# Fitting a minibinder to a bacterial zinc-finger protein

An arginine reaches out from one of the target's strands and meets a cluster of acidic side chains on the binder. Beside it lies a largely hydrophobic patch. The target is a transcription factor zinc-finger domain-containing protein from a Planctomycetota bacterium, and its partner is an 89-residue helical minibinder.

Target sequence: MAKPFLIYVKQCPVCGDGLCRVRVCHDLQRGRLTGCILCDECETVWTDPTLKQKFLRGKVEGTPCCPDCGQSLWEPNSHWADIPEVCLLGWYDSVQIVRKENRDQIV

Starting binder: QSENEFAKALISIILNELKERGVKDPAAELEENEDFDELMDAMLDFREELEKKKGSGLSYEEIFEEMLKDEELREMIEDFLSRVKEAAQ

Co-folded model of the target and the binder:
């Protein structure tokens, strides 16, 4: 909402409706930031932007979970990435960065 | 997508500039700064206005050079870089 950018890989290959977006998770055990890819409609989870490695155990009681740390992908533990977070994850070259006002250019 | 590719080019330029100014981990220090998305938005706005005046034939490097000639945007960029460097110390 306050962030003007939408950061995503592509339209979700599982459901066809959502976008596979970069999700940030705070790894409470290690005290660090980690990330994954989460569809904003069907909540399918992948380990990285290649979308080759689906996290098959991605939900616990209907809640999507981080493949790296196992914690919930809901707030407050997790949020959609901003540009600096994508850079920290090393993924800025692997995603699309567009302003939200231009999202009709996606599909 | 032109906007996407330019945004990535700007990210690369900023990370490299921070490294040249002595910031050891530019990505980590960038992540700690709340203003970067707003700076990026301002730089993309500048490109749109520049292309209305001069057409869309400029390279990404040429566009960035024009940004540095604009006093207001140049000061925003330099202020950002200086703040990140100071926070990294």
């Amino acid at each position: 909402m306050a962030k003007p950018f939408l950061i995503y890989v592509k339209q979700c290959p599982v459901c066809g409706d959502g976008l596979c977006r970069v999700r940030v998770c705070h790894d409470l055990q290690r005290g660090r930031l980690t990330g994954c890819i989460l569809c904003d409609e069907c909540e399918t989870v992948w380990t990285d932007p290649t979308l080759k490695q689906k996290f098959l155990r991605g939900k616990v009681e209907g809640t999507p979970c981080c493949p790296d740390c196992g914690q919930s992908l809901w707030e407050p533990n997790s949020h959609w990435a901003d540009i600096p977070e994508v850079c920290l994850l090393g993924w800025y070259d692997s995603v699309q960065i567009v302003r939200k006002e231009n999202r009709d250019q996606i599909v | 997508q032109s906007e996407n590719e330019f945004a990535k080019a700007l990210i690369s330029i900023i990370l490299n500039e921070l490294k040249e100014r002595g910031v050891k981990d530019p990505a980590a220090e960038l992540e700690e700064n709340e203003d970067f998305d707003e700076l990026m938005d301002a730089m993309l706005d500048f490109r749109e206005e520049l292309e209305k005046k001069k057409g869309s034939g400029l390279s990404y490097e040429e566009i960035f050079e024009e940004m540095l000639k604009d006093e207001e945007l140049r000061e925003m960029i330099e202020d950002f870089l200086s703040r990140v460097k100071e926070a990294a110390q």

Every structure and outcome here comes from computational prediction of the interface, and none is measured. Each candidate is built from the best design so far and compared with it.

## The first helix

Could I11V weaken the interaction with the target? Yes, it is predicted to. The binder's I11 rests against target I83 and Y92. Valine, one carbon smaller, reaches only the tyrosine, and binder K8 loses its own contact with that ring. Isoleucine's extra reach seems useful, and it stays.

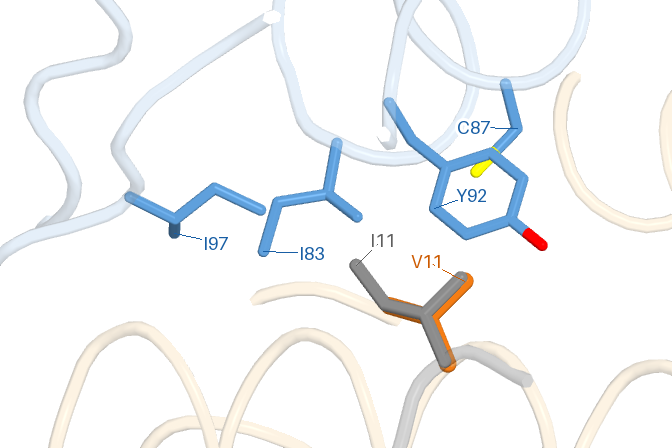
I11V beside target I83, C87, Y92 and I97, with the old side chain gray, the new one orange and target residues blue. The close-ups each come from a single predicted structure, whose polar contacts are dashed; only those that persist from model to model count as bonds in the text.

Can the N4S candidate out-bind the starting design? Yes, the prediction says it can. Serine keeps asparagine's hydrogen bonds to target Q96 and the backbone of I97, and adds packing against I97. The shorter side chain may let the first helix sit more snugly on this strand. N4S is carried forward.

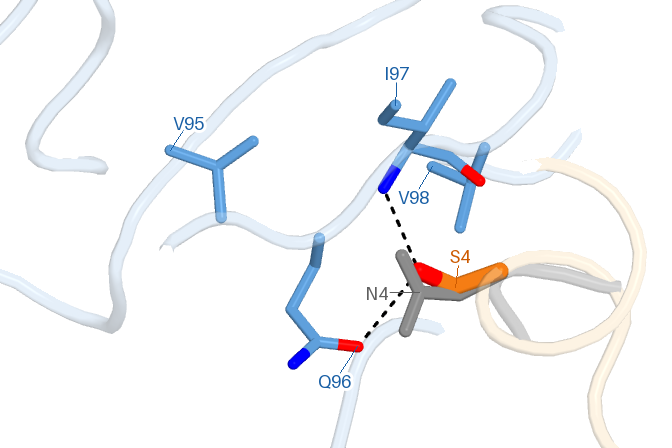
N4S beside target V95, Q96, I97 and V98.

## Around the target's helices

Do S12K and E31A together bring stronger binding? No, predicted binding is about level. Alanine in the second helix removes a like-charge pairing with target E85, but also gives up packing against it, while still touching target P84 and L88. Binder position 12 only grazes target Y92 either way. The pair is set aside.

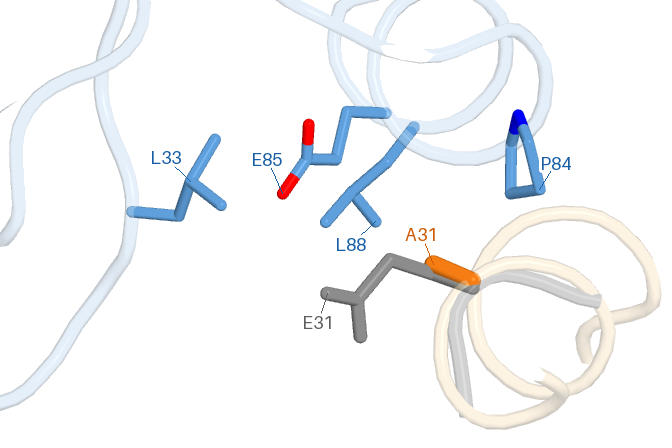
E31A beside target L33, P84, E85 and L88.

Can the combination of E31A, N33F, D41L and E86K be called beneficial? Yes, modelled binding improves. In the third helix, D41L trades a salt bridge and hydrogen bond with target R99 for packing across P4, F5 and R99, plausibly a good use of leucine beside proline and phenylalanine rings. E31A again removes the acid near target E85. Binder loop position 33 still only brushes target P84, and binder position 86 has no lasting contact. None can be credited alone, and all four are kept.

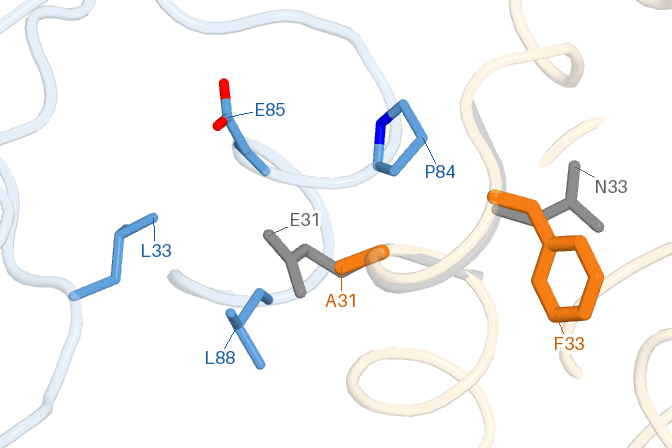
E31A and N33F with target L33, P84, E85 and L88.

Which way does binding move with Q1N and L15V? Sharply downward, in the prediction. L15, on the binder's first helix, leans on target Y92, and valine loses that contact. The new asparagine at the binder's tip scarcely reaches target Q96. Lost tyrosine packing is the likelier cause, though the mutations are not tested separately. Both are dropped.

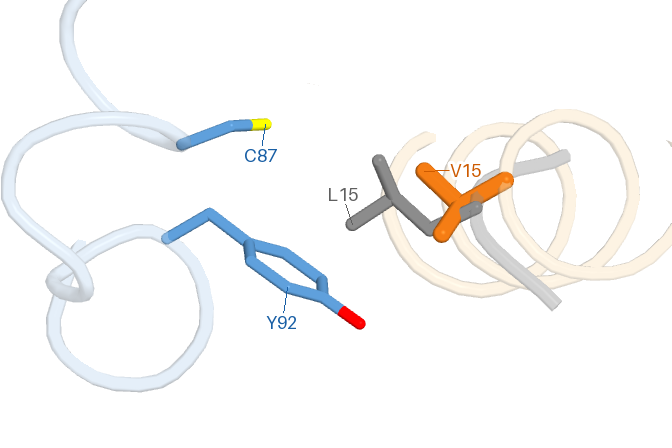
L15V near target C87 and Y92.

Could S12K with Y60N weaken the interaction? Unlikely; the pair is expected to strengthen it. The contacts do not explain why. Binder position 12 goes from packing against target Y92 to skimming it, position 60 on the fourth helix has no regular target partner before or after, and some packing on target Y92 and R99 disappears elsewhere. Both mutations join the best design so far.

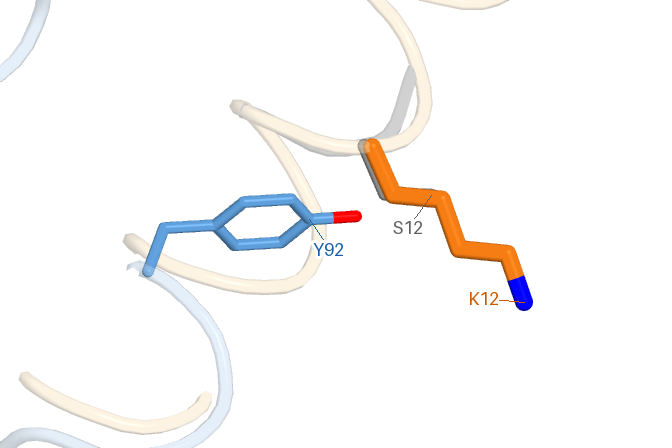
S12K beside target Y92.

## The charged edges

Can the K8E candidate out-bind the best design so far? No, it is a predicted tie. Glutamate on the first helix loses lysine's hydrogen bond to the target's V95 backbone and puts a negative charge near target D93. It also gains packing on target Y92, which may compensate. Lysine stays.

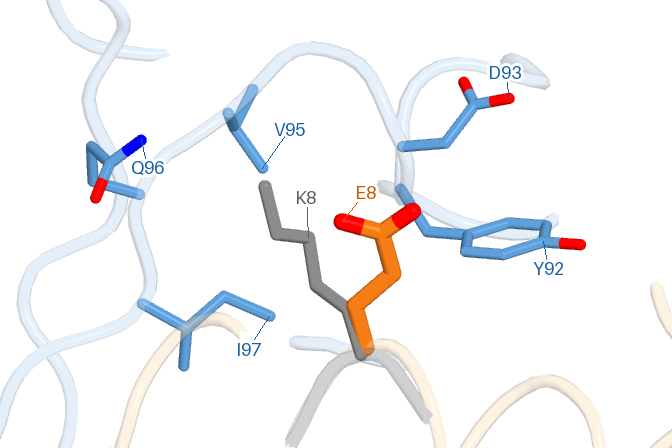
K8E beside target Y92, D93, V95, Q96 and I97.

Does combining K8E, E38Q, L41I and L44N strengthen binding? No, computed binding is far weaker, and the binder cannot be placed reliably. Beforehand, binder L41 and L44 both cover target F5, while binder E38 just brushes target M1. Reshaping one leucine and making the other polar may spoil that cover, but there are no trustworthy new contacts to check. The set is discarded.

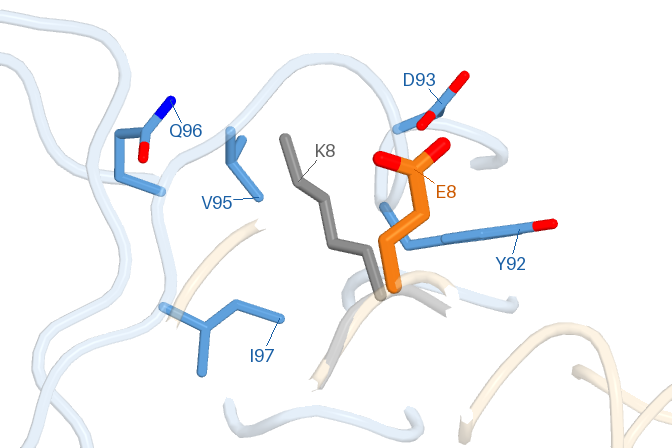
K8E, laid onto the earlier design's pose, with target Y92, D93, V95, Q96 and I97.

Are E3R, A27K, A31V and F33T good for engaging the target? No, they are predicted to be highly detrimental, and the binder docks differently. Its residue 3 leaves target R99 for a salt bridge with D93 and packing on Y92. Its residue 31 moves from target P84 and L88 to target L28 and Q29, and its residues 27 and 33 hold nothing. Charge reversal and crowding could both contribute, and none of the four is kept.

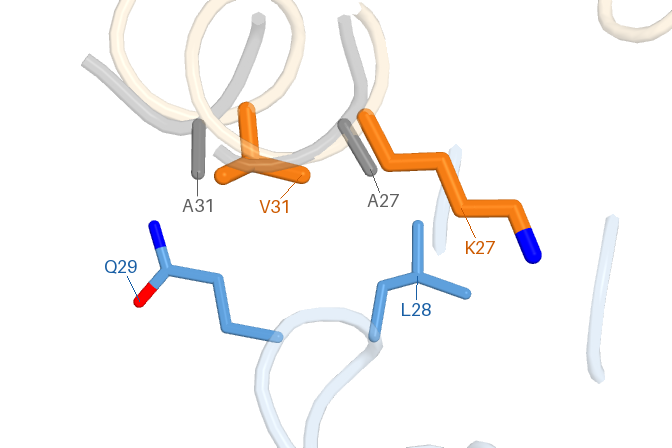
A31V and A27K with target L28 and Q29, the old binder laid onto the new pose.

## The third helix and its neighbors

In which direction do D37I and L44Y push binding? Steeply down, by the prediction. Binder D37 hydrogen-bonds to the backbone of target I83. Isoleucine packs more widely, adding target D82 and P84, but cannot make that bond. Tyrosine at binder position 44 keeps target F5 and adds R99, while binder L30 and A31 lose target P84. The new packing apparently cannot cover the losses, so the pair is dropped.

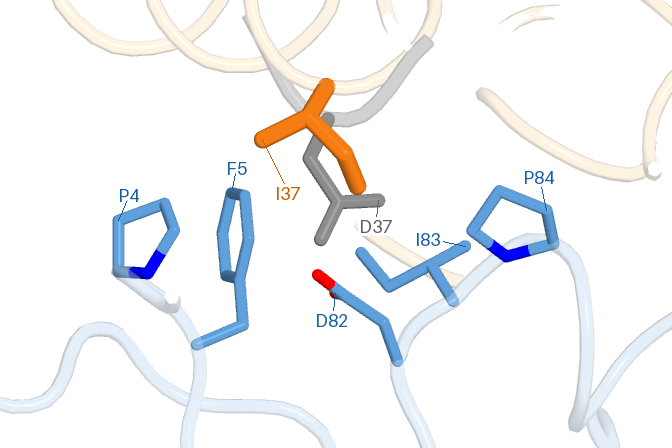
D37I among target P4, F5, D82, I83 and P84.

Could E3K with E38D weaken the interaction? Yes, the expected loss is large, and no dependable binding arrangement emerges. E3, on the binder's first helix, forms a salt bridge with target R99, whereas E38 hardly meets target M1. Putting a positive charge beside the arginine is the natural suspect, though it is not isolated here. Both glutamates stay.

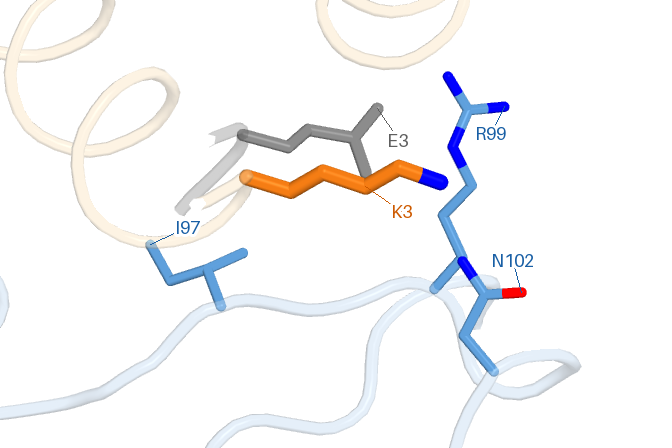
E3K, laid onto the earlier design's pose, with target I97, R99 and N102.

Can D37M alone out-bind the best design so far? No, its predicted binding falls far short. Like isoleucine, methionine adds packing on target D82 and P84 and forfeits the bond to the I83 backbone. The binder's second helix also loses contact with target P84 and L88. Aspartate stays, its hydrogen bond apparently worth the cost of sitting near the target's acidic D82.

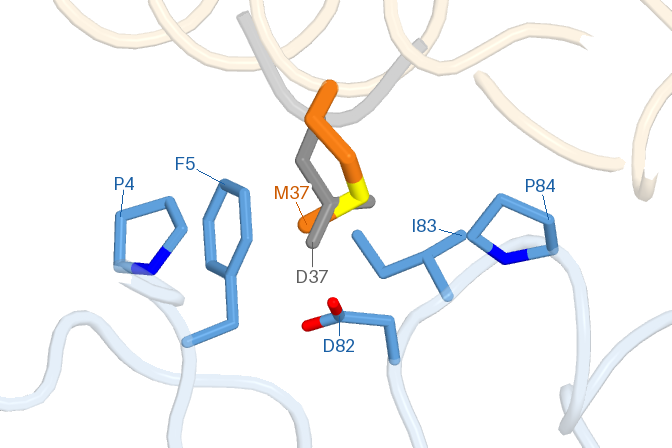
D37M among target P4, F5, D82, I83 and P84.

Do E5D, I11A, A31H and D45Q bring stronger binding? No, modelled binding weakens greatly, and the binder shifts to another pose. Its residue 11 leaves target I83 and Y92 for L88, and its residue 31 moves to target H79. D45Q loses the salt bridge to target R99, and E5D a faint touch on target Q96. With hydrophobic and charged contacts disturbed together, no single cause stands out. All four are left behind.

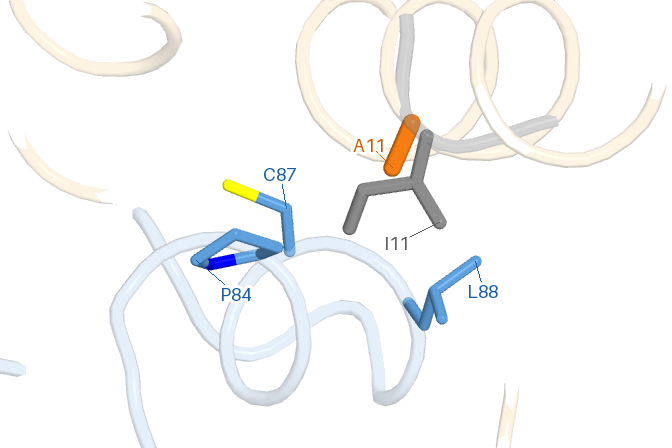
I11A with target P84, C87 and L88, the old binder laid onto the new pose.

Can E38V be counted as beneficial? No, it is inconsequential in the prediction. This third-helix glutamate only flicks past target M1, and valine makes no lasting contact, so there is probably little to win or lose. Glutamate remains.

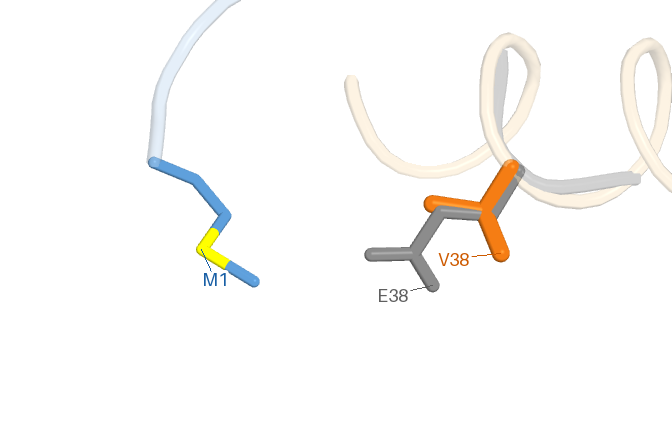
E38V near target M1.

## The hydrophobic patch and adjoining strand

Which way does A27K move binding? Far downward, as computed. The second-helix alanine sits against target C87, and lysine loses that contact without finding another. Binder A31, L41 and E48 also lose touch with target P84, P4 and R99, respectively. A long, charged side chain probably cannot fit where the methyl group does, so alanine stays.

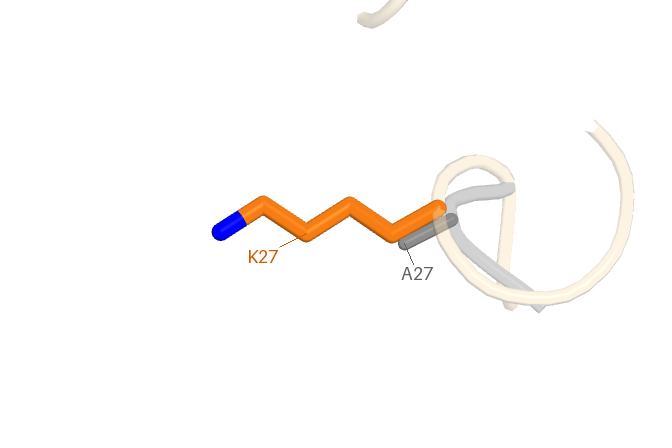
A27K, with the old binder laid onto the new pose and no target residue close enough to draw.

Could F36W weaken the interaction? Yes, the predicted drop is large. Either ring on the third helix touches target I83 and P84, but with tryptophan, binder L15 loses target Y92 and binder A31 loses target L88. The bulkier ring may nudge the neighboring helices out of place. Phenylalanine is retained.

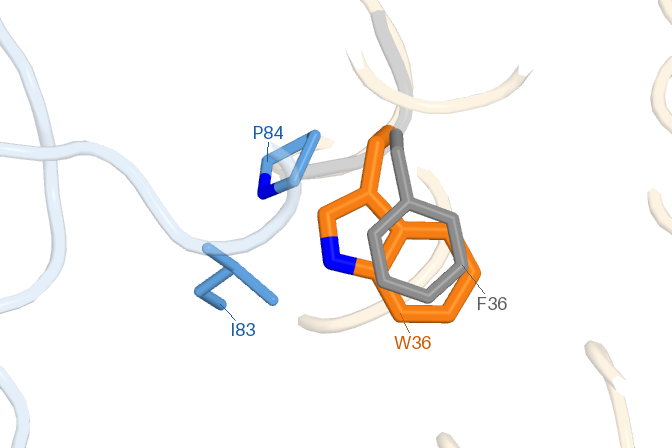
F36W against target I83 and P84.

Can the S4M candidate out-bind the best design so far? No, it is expected to fall short. Methionine lies against target Q96 and I97 but gives up serine's hydrogen bonds to them. Asparagine and serine both make those bonds, and serine fares better, suggesting that this strand prefers a small polar partner. Serine stays.

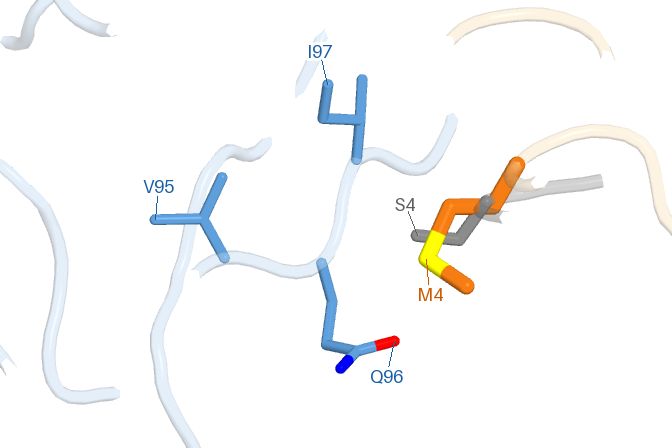
S4M beside target V95, Q96 and I97.

Does K12S with A28G bring stronger binding? No, predicted binding is about the same, and the pair is not adopted. Before and after, binder positions 12 and 28 merely graze target Y92 and L88, respectively. The tie suggests that the lysine is dispensable, although the accompanying glycine prevents a clean test.

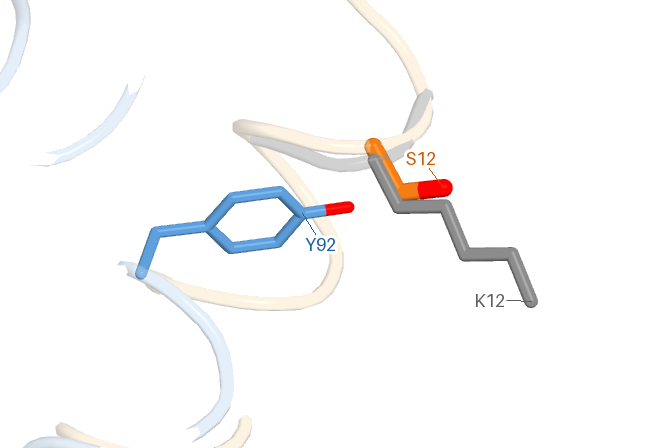
K12S beside target Y92.

## The whole interface

The best design overall carries N4S, S12K, E31A, N33F, D41L, Y60N and E86K. It is predicted to bind far better than the starting design, with a confidently modelled interface.

Final binder: QSESEFAKALIKIILNELKERGVKDPAAELAEFEDFDELMLAMLDFREELEKKKGSGLSNEEIFEEMLKDEELREMIEDFLSRVKKAAQ

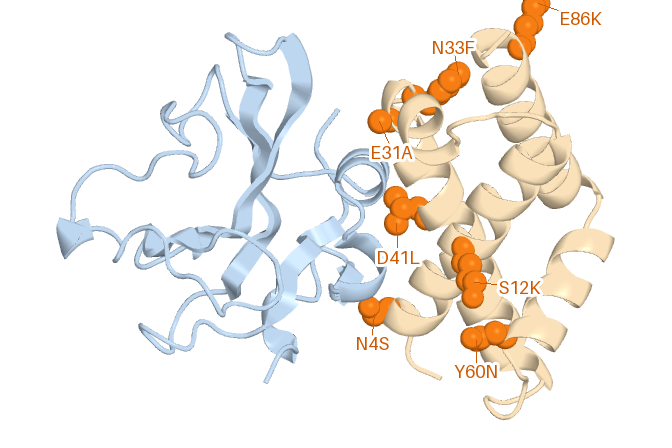
The final complex, with the target pale blue, the binder pale orange and side chains that differ from the start as orange spheres.

So what does this target want? The predictions favor closely fitted hydrophobic side chains: binder I11 and L15 on target Y92, binder F36 and M40 on target I83, and binder L41 and L44 on target F5. Facing target C87 and L88, they favor small residues, the binder's A27 and A31.

They also favor short polar side chains that reach the target's backbone, with binder S4 bonding to target I97 and binder D37 to target I83. The binder's acidic E3, D45 and E48 surround target R99, though none is tested alone.

The changes to avoid, by these predictions, are trimming the hydrophobic side chains on the first helix, enlarging binder positions 27 or 36, placing positive charge beside the target's arginine, and trading a backbone hydrogen bond for extra hydrophobic contact.